The target was the ATP-dependent Clp protease adaptor ClpS from Planctomycetia.

Target sequence: MESETITLTEEVQQVKTKEKNQEKTKERKKRLPRFRIILWNDDDHSFQYVVNMMHRVFGYDKARGMIIACGVHTCGKTQVALLPLELAELKREQIRNFGPDPLIPGSVSSMYATLEEVEENGES

Starting nanobody binder, numbered sequentially along the chain: QVQLVESGGGLVQAGGSLRLSCAASGRSISTYGVGWFRQAPGKERDIVAAISYDGSKTYYADSVKGRFTISRDNAKNTVYLQMNSLKPEDTAVYYCNANTRGIGGSYGSTSWGQGTQVTVSS

All structures and binding effects described here came from computed predictions rather than measurements.

## Variant 1: positions 99 and 105

The CDR3 mutations p.Asn99Gln and p.Gly105Pro gave a predicted gain, and both entered the working design. Asn99 had rested against target Gly71, whereas the longer glutamine hydrogen-bonded to the backbone of target Ile67. Pro105 kept glycine's faint contact with target Arg36 and also grazed target Gly122. Either the new bond or a stiffer loop could have helped.

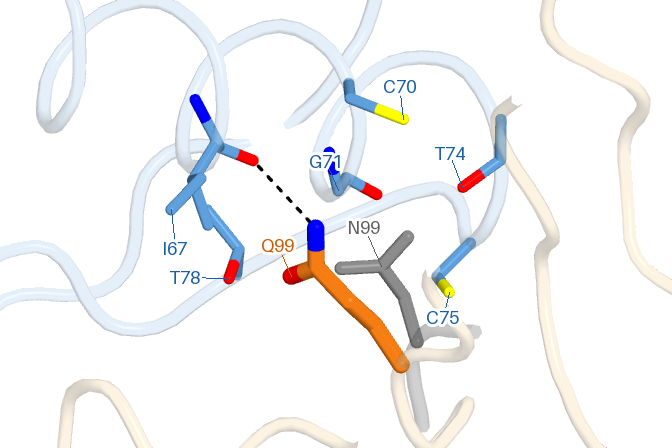
p.Asn99Gln near target Ile67 and Gly71, with the old side chain gray, the new one orange and target residues blue. In every panel, a dashed line is a polar contact in that particular model; a bond that most other predictions lack is treated as absent in the text.

## Variant 2: positions 59 and 104

Predicted binding was much weaker with p.Tyr59Ala and p.Gly104Ala, and the complex could not be modelled reliably. Tyr59 in CDR2 had packed against target Phe47, while the Gly104 backbone in CDR3 had hydrogen-bonded to target Arg36. Losing the aromatic ring was a plausible cause, though the mutations were not separated.

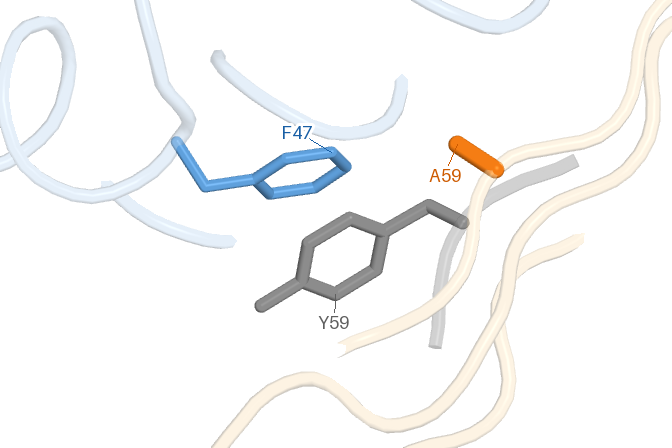
p.Tyr59Ala beside target Phe47.

## Variant 3: positions 34 and 99

Combining p.Val34Thr with p.Gln99Arg brought a large predicted loss and left the binder's placement uncertain. Val34 in CDR1 had only brushed target Thr74, but Gln99 had bonded to the backbone of target Ile67. A longer, charged arginine may not have fitted there.

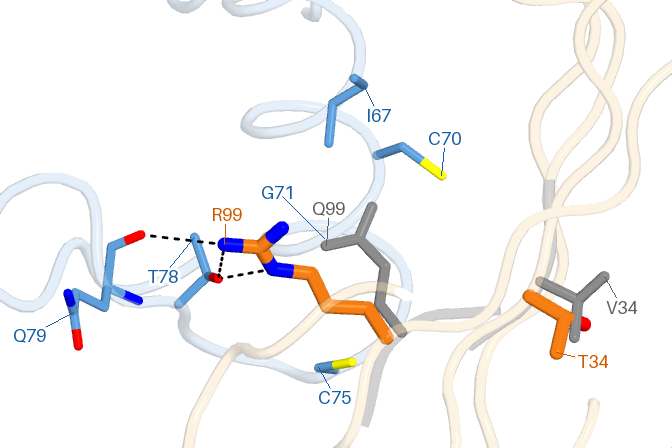
p.Gln99Arg and p.Val34Thr with target Ile67, Cys70 and Gly71.

## Variant 4: positions 51 and 52

The CDR2 pair p.Ile51Trp and p.Ser52Gln made predicted binding far weaker. Ser52 had sat snugly against target Thr74, while glutamine only skimmed target Asn41, His73 and Thr74. Trp51, like isoleucine, hardly reached Thr74, so its bulk may simply have strained the loop. Added framework contacts with target Met66 and Ile67 did not compensate.

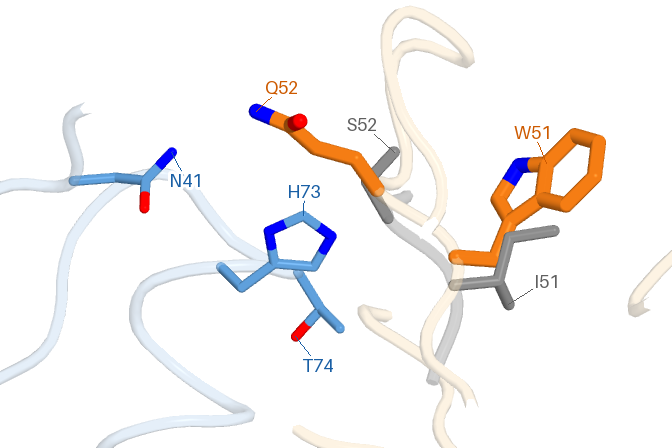
p.Ser52Gln and p.Ile51Trp near target Asn41, His73 and Thr74.

## Variant 5: positions 52 and 100

With p.Ser52Met and p.Thr100Val, predicted binding was essentially unchanged. Methionine preserved the packing against target Thr74, suggesting room for a long, flexible side chain. In CDR3, Val100 touched target Cys75 as lightly as the similarly shaped threonine had.

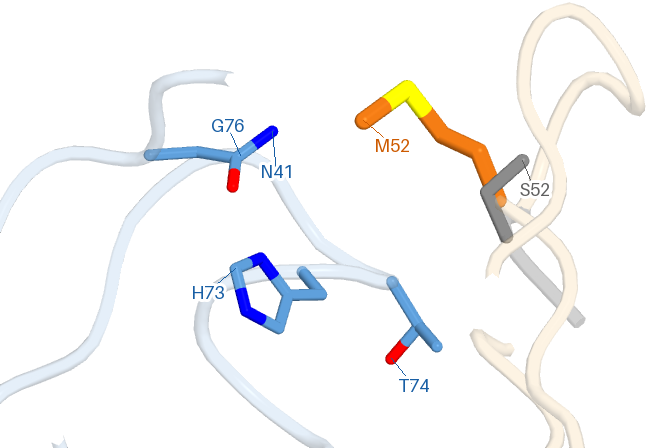
p.Ser52Met with target Asn41, His73, Thr74 and Gly76.

## Variant 6: positions 52 and 103

Predicted binding grew stronger with p.Ser52Arg and p.Ile103Val, and both joined the working design. Arg52 lay against target Thr74 as serine had. In CDR3, Ile103 had leaned on target Arg36, but the shorter valine found no consistent partner. These contacts did not explain the gain, and neither mutation could be credited alone.

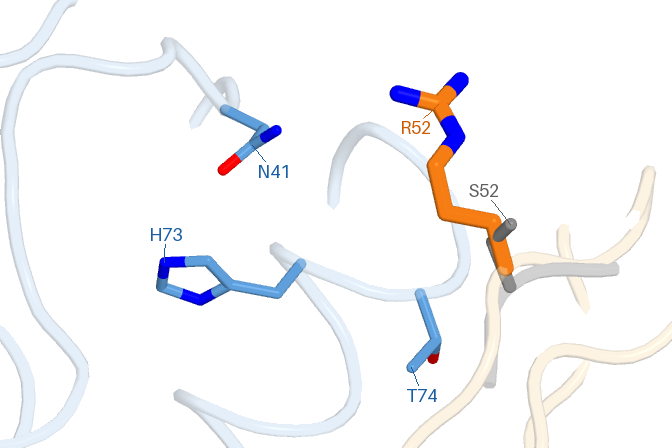
p.Ser52Arg beside target Asn41, His73 and Thr74.

## Variant 7: positions 31 and 110

The mutations p.Thr31Asp and p.Thr110Val made little difference to predicted binding. Position 31 in CDR1 had no lasting target contact before or after, and position 110 in CDR3 still just grazed target Ile67. Both seemed peripheral, although binder Phe37 picked up a contact with target Met66.

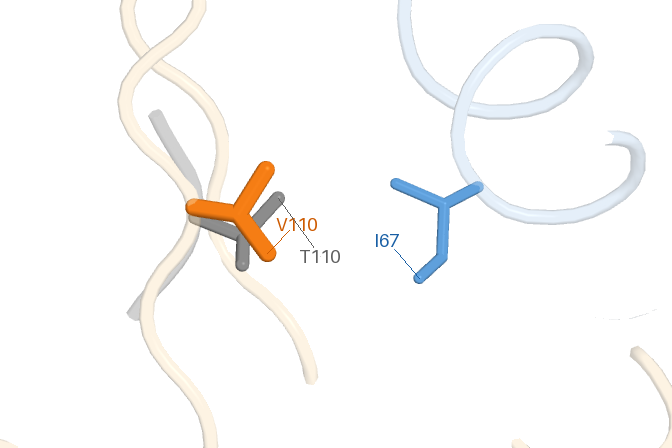
p.Thr110Val next to target Ile67.

## Variant 8: positions 105 and 107

Predicted binding held steady after p.Pro105Ile and p.Tyr107Arg. In CDR3, Pro105 had rested on target Ser124, and Tyr107 had covered the target's strand residues Ile38, Thr78 and Gln79. Ile105 merely brushed target Gln79, while Arg107 approached the like-charged target Arg64. Binder Phe37 gained contact with target Met66, but why these apparent setbacks cost so little was unclear.

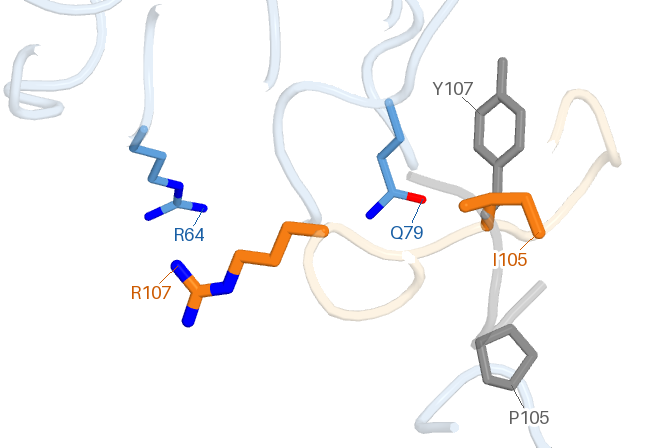
p.Tyr107Arg and p.Pro105Ile near target Arg64 and Gln79, with the old binder overlaid on the new pose.

## Variant 9: positions 33 and 59

A large predicted loss followed p.Gly33Thr and p.Tyr59Val. In CDR1, Thr33 pressed against target Thr74, which glycine had only skimmed. Val59 met target His73 and Thr74 instead of Phe47. The binder shifted, losing the backbone hydrogen bond from its Tyr53 to target Thr74 and contacts with target Cys70 and Cys75. New contacts, including a salt bridge from binder Glu44 to target Lys62, did not make up for this. Crowding at 33 or the missing ring at 59 may have been responsible.

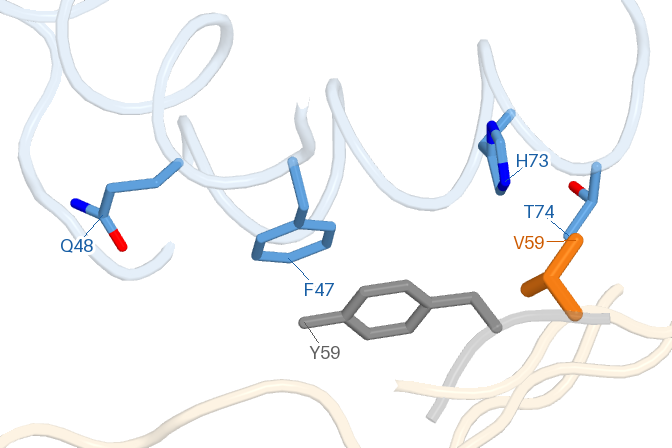
p.Tyr59Val with target Phe47, Gln48, His73 and Thr74.

## Variant 10: positions 105 and 107

Pairing p.Pro105Asn with p.Tyr107His left predicted binding about level. Asn105 gave up proline's contact with target Ser124, and His107 settled against target Ile68 rather than the strands. Binder Phe37 again reached target Met66. This stretch of CDR3 seemed able to trade one surface for another.

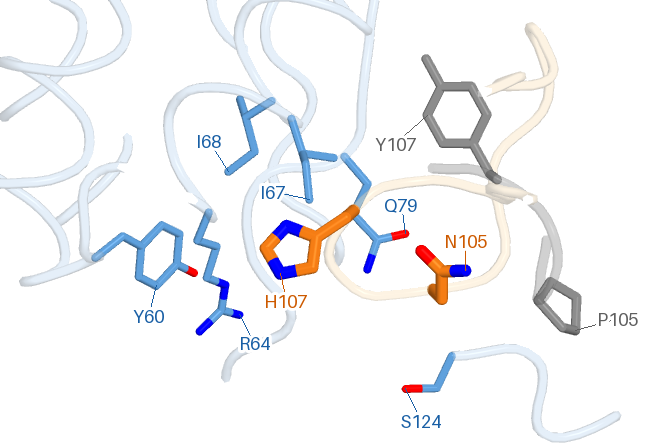
p.Tyr107His and p.Pro105Asn near target Ile68, Gln79 and Ser124, with the old binder overlaid on the new pose.

## Variant 11: positions 33 and 53

Together, p.Gly33Asn and p.Tyr53Trp weakened predicted binding sharply, and no dependable arrangement emerged. Gly33 had lightly touched target Thr74 and Cys75, where Tyr53 in CDR2 bonded to the Thr74 backbone and packed against Cys75. Enlarging both binder residues may have overfilled this spot.

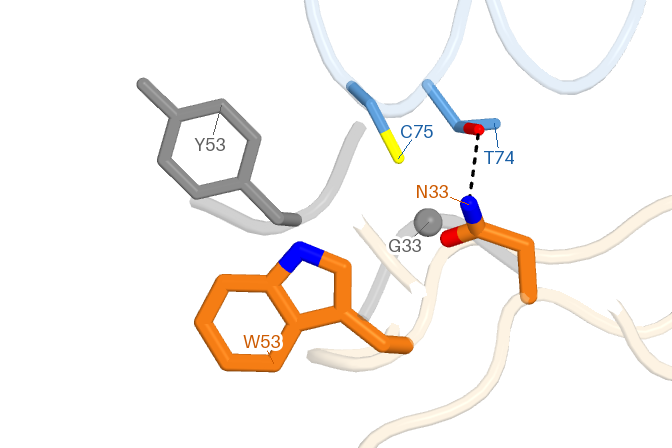
p.Gly33Asn and p.Tyr53Trp beside target Thr74 and Cys75.

## Variant 12: positions 50 and 107

The result of p.Ala50Leu and p.Tyr107Glu was a predicted loss. In CDR2, leucine turned alanine's glancing contacts with target Phe47, Cys70 and Thr74 into close packing. Binder Phe37 gained target Met66, but binder Ile47 lost target Cys70. Glu107 left the target strands without finding another partner, perhaps because a carboxylate was a poor substitute for a broad ring.

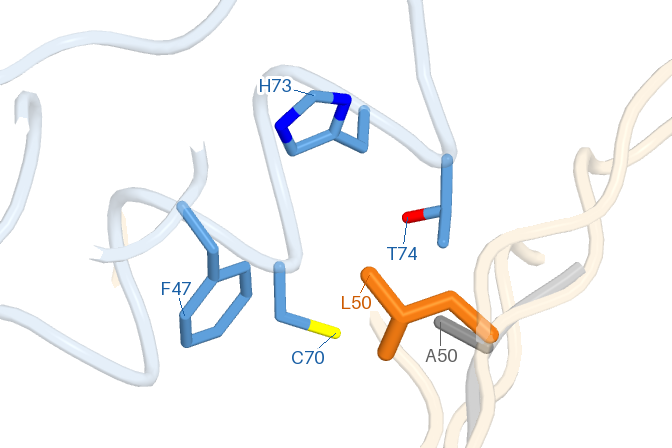
p.Ala50Leu among target Phe47, Cys70, His73 and Thr74.

## Variant 13: positions 34 and 104

Predicted binding was weaker with p.Val34Thr and p.Gly104Val. Thr34 grazed target Thr74 as valine had, while Val104 lost glycine's light contacts with target Arg36 and Ser124. The binder moved, and its Tyr107 exchanged target Ile38 and Gln79 for Arg64. Branched valine may have restricted CDR3, or polar threonine may have unsettled the binder's own packing.

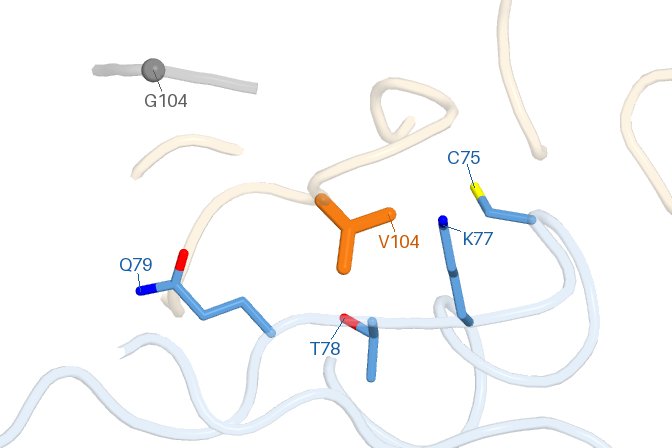
p.Gly104Val near target Cys75, Lys77, Thr78 and Gln79, with the old binder overlaid on the new pose.

## Variant 14: positions 53 and 107

Introducing p.Tyr53Asp and p.Tyr107Glu produced a large predicted loss. Asp53 kept only a faint touch on target Thr74, losing both the backbone bond and the packing against target Cys75. Glu107 was again disengaged. Variant 12 shared that glutamate and fared less badly, which suggested that losing Tyr53 added to the damage.

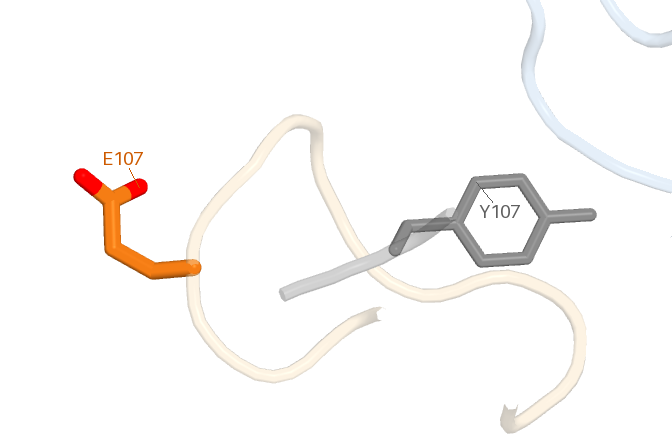
p.Tyr107Glu, with the old binder overlaid on the new pose and no target residue near enough to draw.

## Variant 15: positions 33 and 51

With p.Gly33Tyr and p.Ile51Phe, predicted binding became much weaker, and the binder could not be placed with confidence. Both original residues had just reached target Thr74, and Gly33 also target Cys75. Two added rings probably needed more room than was available.

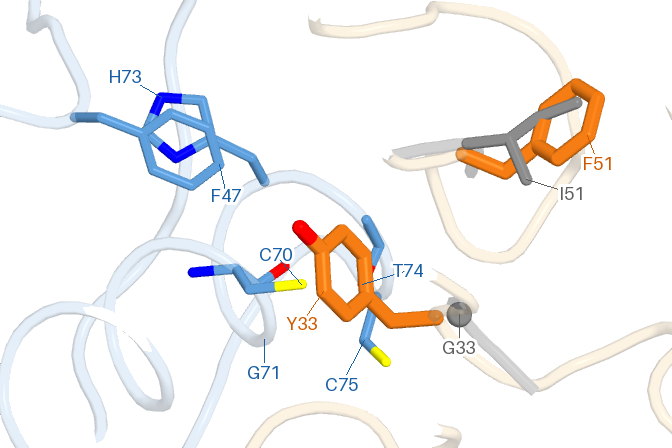
p.Gly33Tyr and p.Ile51Phe near target Cys70, Thr74 and Cys75, with the variant overlaid on the earlier design's pose.

## Variant 16: positions 104 and 105

Neither a clear predicted gain nor a loss came from p.Gly104Gln and p.Pro105Tyr. Gln104 brushed target Arg36 and Gln79, so glycine was apparently not essential there. Tyr105 lay against target Ile67 and Ile68 instead of Ser124, possibly offsetting the lost contact between binder Tyr53 and target Cys75.

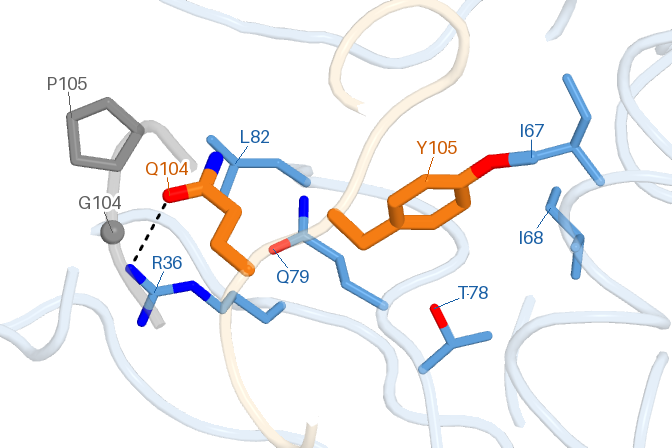
p.Pro105Tyr and p.Gly104Gln near target Arg36, Ile67, Ile68 and Gln79, with the old binder overlaid on the new pose.

## What the predictions favored

Variant 6 was the best design overall, carrying p.Ser52Arg, p.Asn99Gln, p.Ile103Val and p.Gly105Pro. Its complex was modelled confidently, and its predicted binding was far stronger than the starting nanobody's.

Final sequence: QVQLVESGGGLVQAGGSLRLSCAASGRSISTYGVGWFRQAPGKERDIVAAIRYDGSKTYYADSVKGRFTISRDNAKNTVYLQMNSLKPEDTAVYYCNAQTRGVGPSYGSTSWGQGTQVTVSS

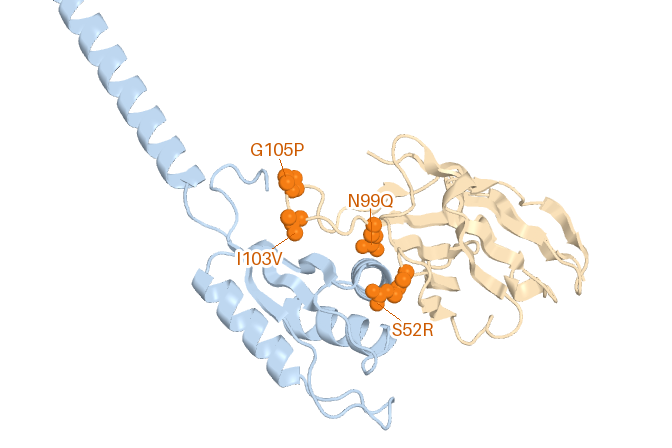
The whole final complex, with the target pale blue, the binder pale orange and side chains that differ from the start as orange spheres.

The predictions favored hydrophobic and aromatic cover for the target's helices: binder Phe37 and Ile47 on target Cys70, binder Ile47 and Tyr59 on target Phe47, and binder Trp112 on target Ile67. Binder Asp46 and Lys57 added salt bridges to target Lys62 and Asp43, respectively. Of these binder residues, only Tyr59 was tested by mutation.

Around target Thr74 and Cys75, the preferred binder had Tyr53 for its ring and backbone bond, with Arg52 and Arg101 packing alongside. Its Gln99 supplied a neutral amide long enough to reach the backbone of target Ile67. Binder positions 104, 105 and 107 tolerated more variety.

The changes to avoid, all inferred from paired mutations, were added bulk at binder Gly33 or Ile51, replacement of Tyr53 or Tyr59, threonine at 34, arginine at 99 and glutamate at 107.